Q: The target is bacterial DNA recombination-mediator protein A: MSQSLDITTIDTLTQELAAIQQTGSRRIALLGSRHVPIMHQQLIEMMSYALALAGNRIVTSGATGTNSAAIKGVMRADPNLLTVILPQSLERQPRESQEQLKQVIHLVENSENNHLSLGEASALCNREIINRCQQLICFAFHDSHTLLQSCEEAEEQRKLVTLFYFD

The starting design is an 86-residue minibinder: MKVSEEEKKRIKKTAFRAIEFAKKAIEYFDEETEREFLELLGDYMVRVGQILGGEDKAEKILEDFKSKKISGDEALKEMKEFLEKI

A model of the two together, with the target as the first chain:
């Protein structure tokens, strides 16, 4: 029995993040688009920082954009609360991402997936990230059909899903 | 070409929400953490100013806060006033 995706607008973000901060101790997946304007990246960094300060553990991937901003935010608060799961090996990541990722204490590589296309490896990686968490926060920018599918899969697993859709 | 009026409204709405989020979040922070968080918010306001105009005002608010010329509460108030005027 599937649930409808509950799409949260930016207007409710403050209420949800405040509630998360008060309860702290959740494992929260942060996923989103790779091509995100700098303004949105700054907001994601702020939110990730606040979530980690509340004591939540953050799980994300190593892509640019949303994930990079989330990494920056959590690292500012407490690097021990961050886990980054890569779709493939670290060497497969862009060089600039490798520099950021080398600073991550809890880095998980999926070298066994190096033979897959990045799209296939990323889908498996996102599923692994979601499976580890009670909550998924997703930052979608423009046409993000694959991210919406991940949100639907997470809701089917009875995870708390928050989707922010940016224009 | 400049930012459309629709895009401007969305940017301002998001920025106001960021201020309200920060006000609630810092209730749980110690002083040093609150200051670092408010500096991040100030950087965000500078970016808003770069896009919508008034960057020099946003930079002054941030500089005044960093130098302790104004308090966090005063900085939040000035950021809100800045957004109302642009």
């Amino acid at each position: 029995m599937s649930q409808s995706l509950d799409i949260t607008t930016i207007d409710t973000l403050t209420q949800e993040l405040a509630a998360i901060q008060q309860t702290g101790s959740r494992r929260i997946a942060l996923l989103g688009s790779r091509h995100v304007p700098i303004m949105h990246q700054q907001l994601i960094e702020m939110m990730s920082y606040a979530l980690a300060l509340a004591g939540n553990r953050i799980v994300t991937s190593g892509a640019t954009g949303t994930n990079s901003a989330a990494i920056k935010g959590v690292m500012r608060a407490d690097p021990n609360l961050l886990t980054v799961i890569l779709p493939q090996s670290l060497e497969r990541q862009p060089r600039e991402s490798q520099e950021q990722l080398k600073q991550v204490i809890h880095l998980v590589e999926n070298s066994e997936n190096n033979h897959l296309s990045l799209g296939e490896a990323s889908a498996l990686c996102n599923r692994e990230i979601i499976n580890r968490c009670q909550q998924l926060i997703c930052f979608a920018f423009h046409d993000s059909h694959t991210l919406l599918q991940s949100c639907e899969e997470a809701e089917e697993q009875r995870k708390l899903v928050t989707l922010f859709y940016f224009d | 070409m400049k930012v459309s009026e629709e895009e401007k409204k969305r940017i301002k709405k998001t920025a106001f929400r960021a201020i309200e989020f920060a006000k609630k979040a810092i209730e749980y922070f110690d002083e040093e953490t609150e200051r670092e968080f408010l500096e991040l918010l100030g950087d965000y306001m500078v970016r808003v100013g770069q896009i919508l105009g008034g960057e020099d005002k946003a930079e002054k608010i941030l500089e005044d806060f960093k130098s302790k010329k104004i308090s966090g509460d005063e900085a939040l108030k000035e950021m809100k006033e800045f957004l109302e005027k642009i």

How does it sit on the target?

A: The prediction finds no reliable placement for it. All structures and outcomes here are computed rather than measured, so they are plausible but unverified. Each candidate mutates the binder that is the running best, initially this design, and is compared with it.

Q: Is the interaction with the target likely to be reinforced by Thr33 to Gln and Phe37 to Leu?

A: Yes, likely reinforced. The binder now has a defined position, with both residues, in its second helix, facing the target. Gln33 rests against the target's Leu53, and Leu37 against its Met46 and Tyr49. Leucine may fit this hydrophobic surface better than a rigid ring, but the two mutations cannot be credited separately. This candidate becomes the running best.

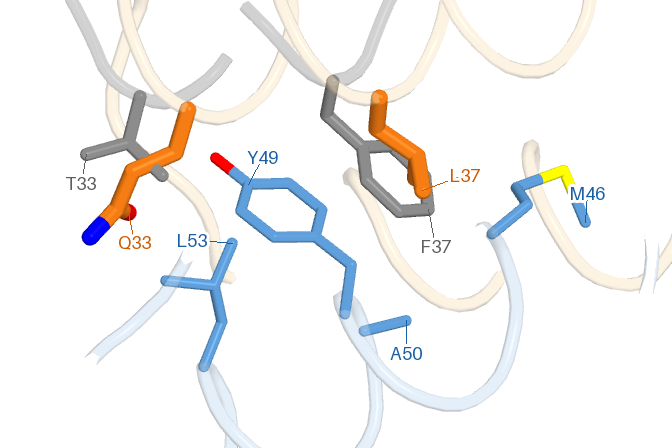
Phe37 to Leu and Thr33 to Gln, with old side chains gray, new ones orange, and target Met46, Tyr49, Ala50 and Leu53 blue. The close-ups each come from a single predicted structure, whose polar contacts are dashed; the discussion ignores those that don't recur across predictions.

Q: Is this binder improved by Arg17 to Asn?

A: It appears not; predicted binding hardly changes. Either side chain, in the first helix, touches the target's Ile10. The binder's Tyr44 loses contact with target Gln42 at no evident cost. The running best keeps Arg17.

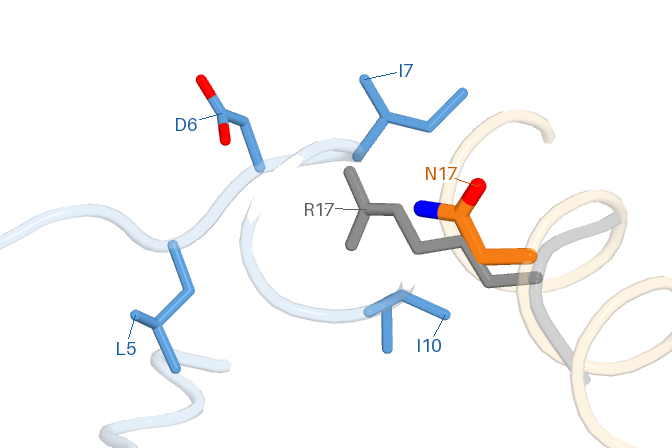
Arg17 to Asn, with target Leu5, Asp6, Ile7 and Ile10.

Q: Estimate whether Gln33 to Phe with Ile51 to Tyr improves, impairs or maintains binding.

A: It likely impairs binding. Both second-helix positions keep their target partners, Leu53 and Met39 respectively, and the binder's Tyr28 gains contact with target Ala18. The rings may be too bulky, though the contacts do not show which is responsible. Neither is kept.

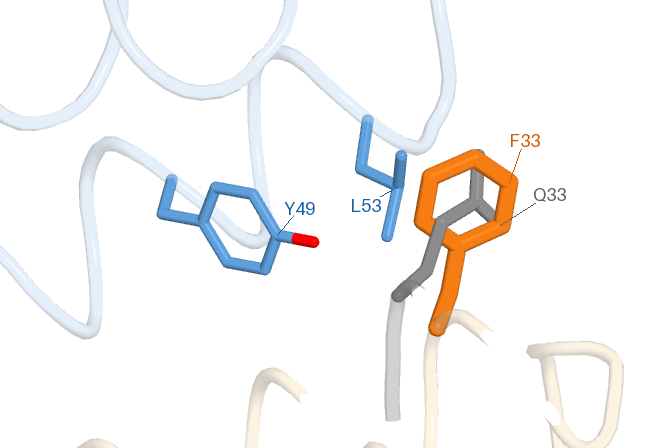
Gln33 to Phe, with target Tyr49 and Leu53.

Q: Does Phe29 to Tyr confer improved recognition of the target?

A: Yes, predicted recognition improves greatly. This loop residue touches the target's Ala50 and Leu53 as phenylalanine, and only Leu53 as tyrosine, so the contacts do not explain the gain. The added hydroxyl might suit a partly exposed position. Tyr29 joins the running best.

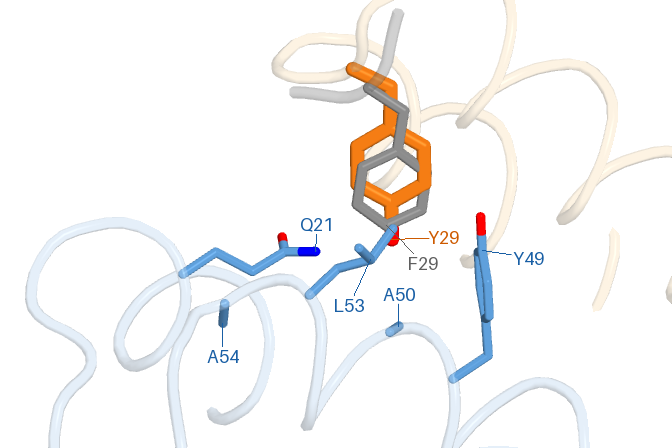
Phe29 to Tyr, with target Gln21, Tyr49, Ala50, Leu53 and Ala54.

Q: With Leu40 to Phe, does the binder become less sticky toward the target?

A: Yes, it is predicted to be less sticky. Both side chains reach from the second helix to the target's Glu45, Met46, Tyr49 and Arg76, but with phenylalanine the binder shifts. Despite new contacts elsewhere, its Arg17 loses a salt bridge to target Asp11, and its Glu36 stops packing against target Arg76. The ring probably needs more room than this spot offers, and Leu40 stays.

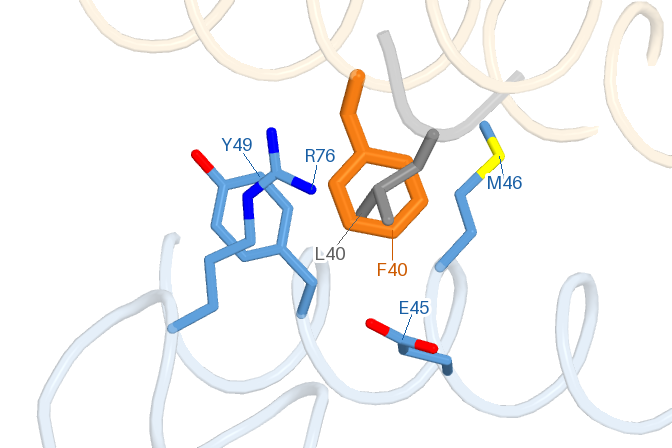
Leu40 to Phe, with target Glu45, Met46, Tyr49 and Arg76.

Q: Is it true that Leu37 to Ser would leave binding unaffected?

A: No, predicted binding drops sharply. Leucine spans the target's Met46 and Tyr49, whereas serine reaches only Tyr49. A small polar group presumably leaves the methionine poorly covered. Leu37 stays.

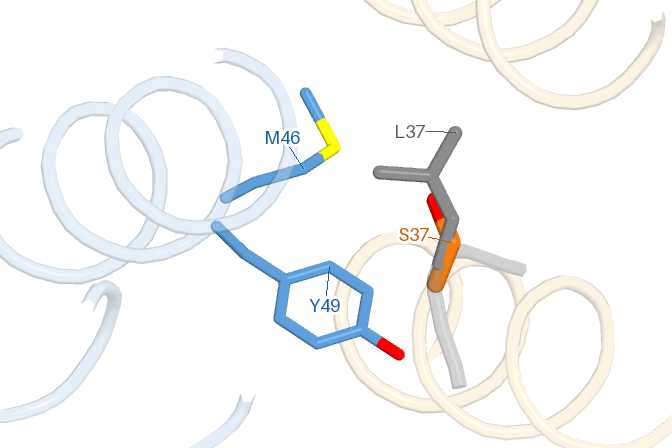
Leu37 to Ser, with target Met46 and Tyr49.

Q: Is the interaction likely to be reinforced by Phe21 to Ile?

A: No, likely undermined, and severely. From the first helix, Phe21 nestles among the target's Thr14, Leu17, Met46, Met47 and Ala50. Isoleucine retains only Leu17 and Met46, suggesting that a shorter, branched side chain cannot fill this largely hydrophobic patch. Phe21 stays.

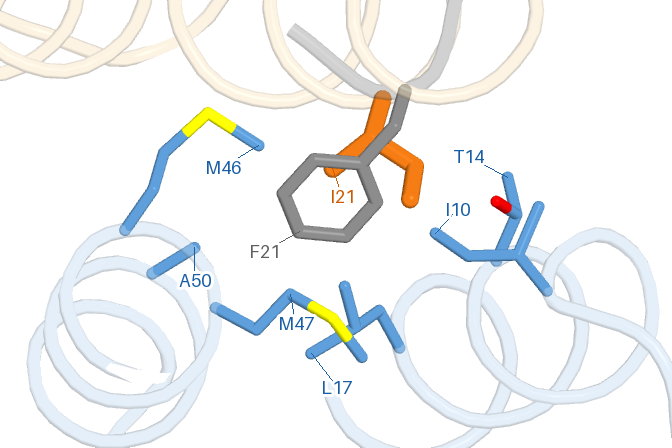
Phe21 to Ile, with target Ile10, Thr14, Leu17, Met46, Met47 and Ala50.

Q: Is the binder improved by combining Arg10 to Glu, Ile11 to Phe, Glu36 to Gln and Tyr44 to Ser?

A: It appears not; predicted binding is much worse, and the candidate cannot be placed reliably. In the running best, Arg10 grazes target Asp167, Ile11 touches target Met39, Glu36 forms a salt bridge with target Arg76, and Tyr44 covers target Met39, Gln42 and Leu43. Losing the charge pair or the aromatic cover could matter, but no single cause is isolated. All four mutations are dropped.

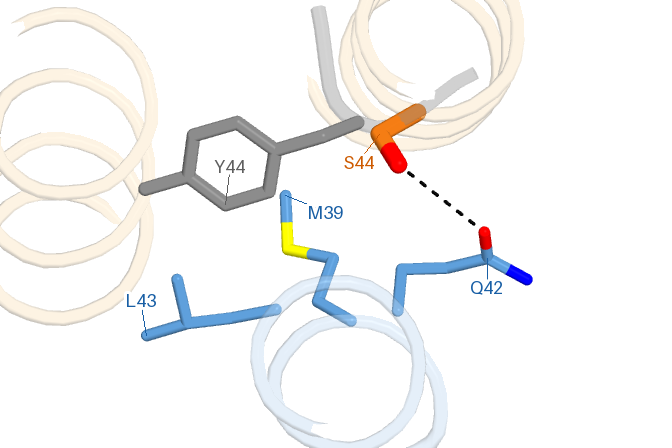
Tyr44 to Ser, with target Met39, Gln42 and Leu43.

Q: Estimate whether Arg47 to Ser improves, impairs or maintains binding.

A: It likely improves binding. In the second helix, arginine lies against the target's Ile38 and Met39. Serine keeps Met39 and adds a hydrogen bond to target Gln42, which the binder's Tyr44 stops touching. The binder's Val48 also reaches Met39, so the smaller residue may allow a closer fit. Ser47 is carried forward.

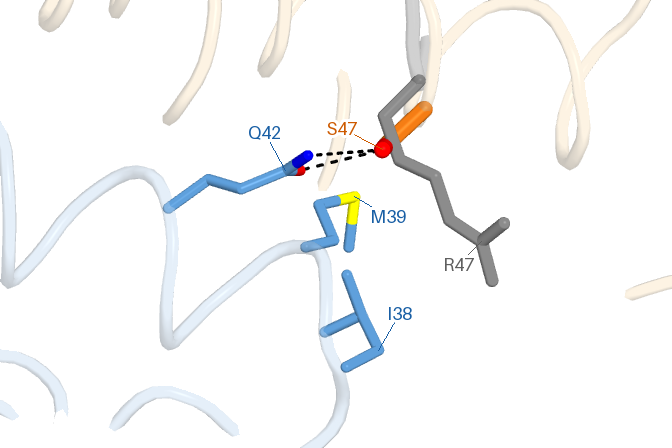
Arg47 to Ser, with target Ile38, Met39 and Gln42.

Q: Does Glu7 to Arg confer improved recognition?

A: No; predicted recognition is about the same. Glu7, in the first helix, has no lasting target contact, and arginine only brushes the target's Asp167. The binder's Arg10 gains a salt bridge to that aspartate, perhaps too exposed to water to add much. The mutation is not kept.

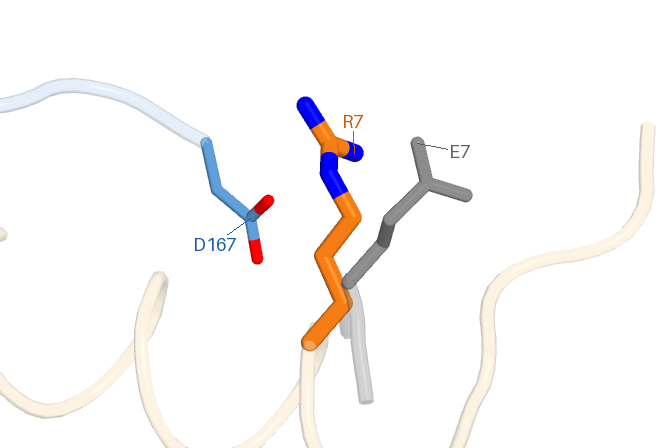
Glu7 to Arg, with target Asp167.

Q: With Phe21 to Trp and Leu37 to Val, does the binder become less sticky?

A: Yes, much less sticky in the prediction. Trp21 keeps most of phenylalanine's target partners, trading Leu13 for Thr14, and Val37 still touches Met46 and Tyr49. Target Tyr49 loses its hydrogen bond from the binder's Glu36 and its contact with the binder's Leu40, although polar contacts form elsewhere. The larger ring, the shorter valine or both may spoil the fit. Neither is kept.

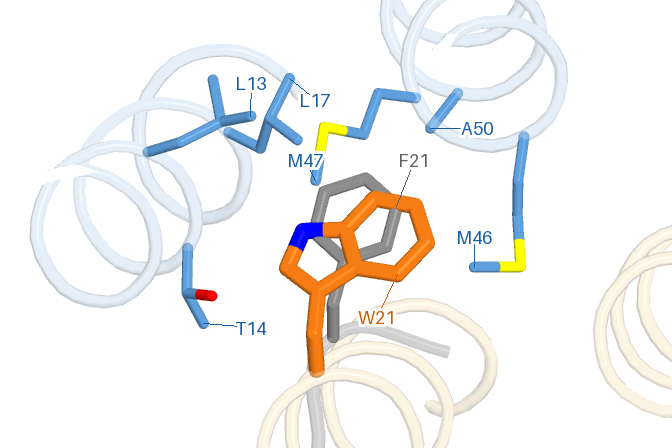
Phe21 to Trp, with target Leu13, Thr14, Leu17, Met46, Met47 and Ala50.

Q: Is it true that Thr14 to Leu would leave binding unaffected?

A: Yes, predicted binding is essentially unaffected. This first-helix threonine touches the target's Ile10, and leucine also reaches its Leu43 and Phe166. The contacts do not explain why the extra hydrophobic packing brings no benefit. The running best keeps Thr14.

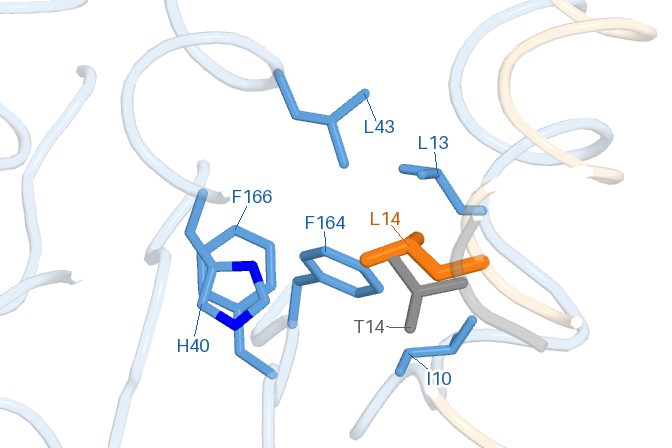
Thr14 to Leu, with target Ile10, Leu13, His40, Leu43, Phe164 and Phe166.

Q: Is the interaction likely to be reinforced by Phe21 to Lys, Glu36 to Lys, Leu37 to Ala and Tyr44 to Phe?

A: No, likely undermined by a wide margin, with no dependable placement left. In the old arrangement, Lys21 would put a charge into the hydrophobic patch, Lys36 would face the target's positive Arg76, and Ala37 would cover less of its Met46 and Tyr49. Phe44 keeps the ring that lies on target Met39 and Leu43 but lacks the hydroxyl. Any of these could contribute, and none is kept.

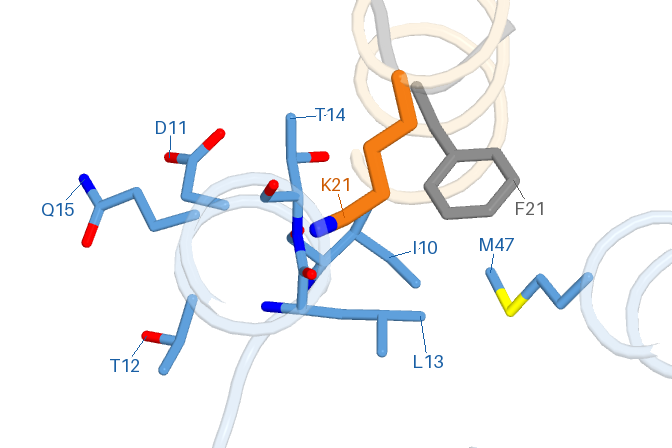
Phe21 to Lys, laid onto the earlier design's pose, with target Ile10 through Gln15 and Met47.

Q: Is the binder improved by Thr14 to Lys, Leu37 to Ala, Asp43 to Ile and Tyr44 to Phe?

A: It appears not; predicted binding worsens greatly, and the placement is again uncertain. In the running best, Thr14 meets target Ile10 and Asp43 only skims target Gln42, while Leu37 and Tyr44 cover hydrophobic surface. Shrinking Leu37 is a plausible cause, given the serine result, but this candidate does not isolate it. The running best is unchanged.

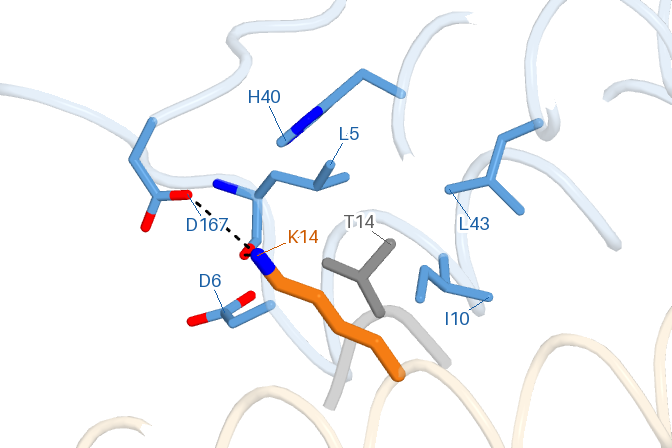
Thr14 to Lys, with target Leu5, Asp6, Ile10, His40, Leu43 and Asp167.

Q: Estimate whether Gln33 to Trp improves, impairs or maintains binding.

A: It likely impairs binding, and strongly. Tryptophan touches the target's Leu53 as glutamine does, and contacts appear elsewhere, including a salt bridge from the binder's Glu36 to target Arg76. These changes do not account for the loss. Gln33 stays.

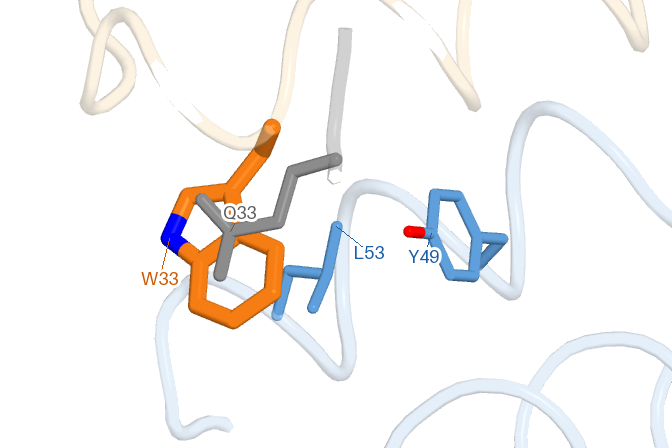
Gln33 to Trp, with target Tyr49 and Leu53.

Q: Does Gln33 to Tyr confer improved recognition?

A: No, predicted recognition worsens. Contact with target Leu53 persists, and the binder's Tyr28 and Tyr29 gain contacts, but its Glu36 loses the hydrogen bond to target Tyr49. Every candidate with a ring at position 33 fares worse, suggesting that rigid bulk is unwelcome there. The running best keeps glutamine.

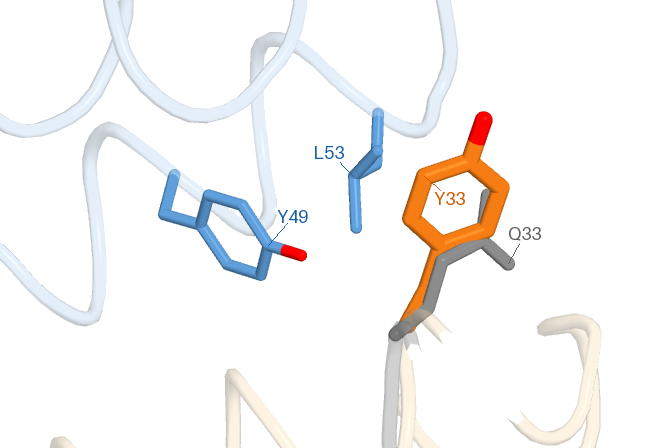
Gln33 to Tyr, with target Tyr49 and Leu53.

Q: With Arg17 to Ala, Glu20 to Lys, Lys24 to Met and Ile51 to Asn, does the binder become less sticky?

A: No, it is predicted to become stickier. In the first helix, Ala17 keeps target Ile10 but gives up the salt bridge to Asp11, position 20 has no lasting contact either way, and Met24 touches target Ala18 where lysine touches target Thr14. Asn51 stays against target Met39, and the binder's Tyr44 regains target Gln42. Methionine may suit the nonpolar alanine, but the gain belongs to the group. All four are carried forward.

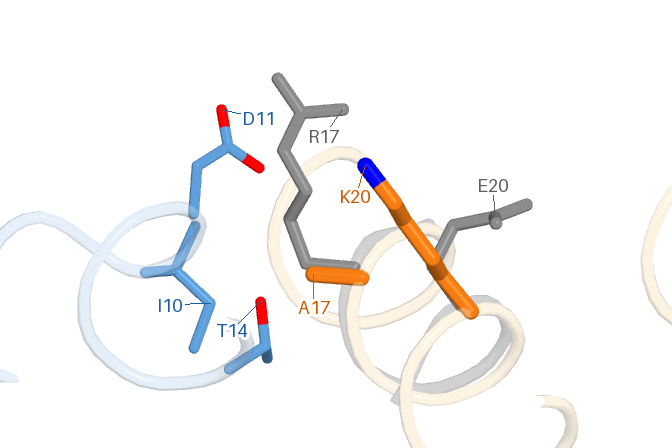
Arg17 to Ala and Glu20 to Lys, with target Ile10, Asp11 and Thr14.

Q: Which design is best overall?

A: That candidate, with this sequence: MKVSEEEKKRIKKTAFAAIKFAKMAIEYYDEEQERELLELLGDYMVSVGQNLGGEDKAEKILEDFKSKKISGDEALKEMKEFLEKI

It differs from the start at Ala17, Lys20, Met24, Tyr29, Gln33, Leu37, Ser47 and Asn51. Its predicted binding is far better, and its interface is modelled with confidence.

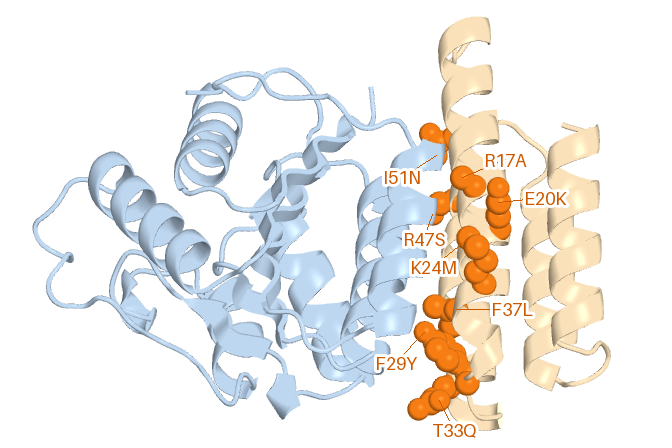
The final complex, with the target pale blue, the binder pale orange, and side chains that differ from the start as orange spheres.

Q: What does this target want from a binder?

A: The predictions favor closely fitted hydrophobic side chains around the target's Met46: the binder's Phe21, reaching toward target Leu17 and Met47, and its Leu37 and Leu40, against target Tyr49. Beside target Leu53, they favor Tyr29 and a flexible Gln33. Near target Met39 and Gln42, they favor a small, hydrogen-bonding Ser47. The binder's aromatic Tyr44 covers that same area and its acidic Glu36 meets target Tyr49 and Arg76, though neither is tested alone.

The predictions disfavor rings at binder positions 33 and 40, a small polar residue at 37, and a shorter side chain at 21. Extra contacts at the edge, from positions 7 or 14, bring no expected gain, so fit at the center appears to matter more than widening the interface.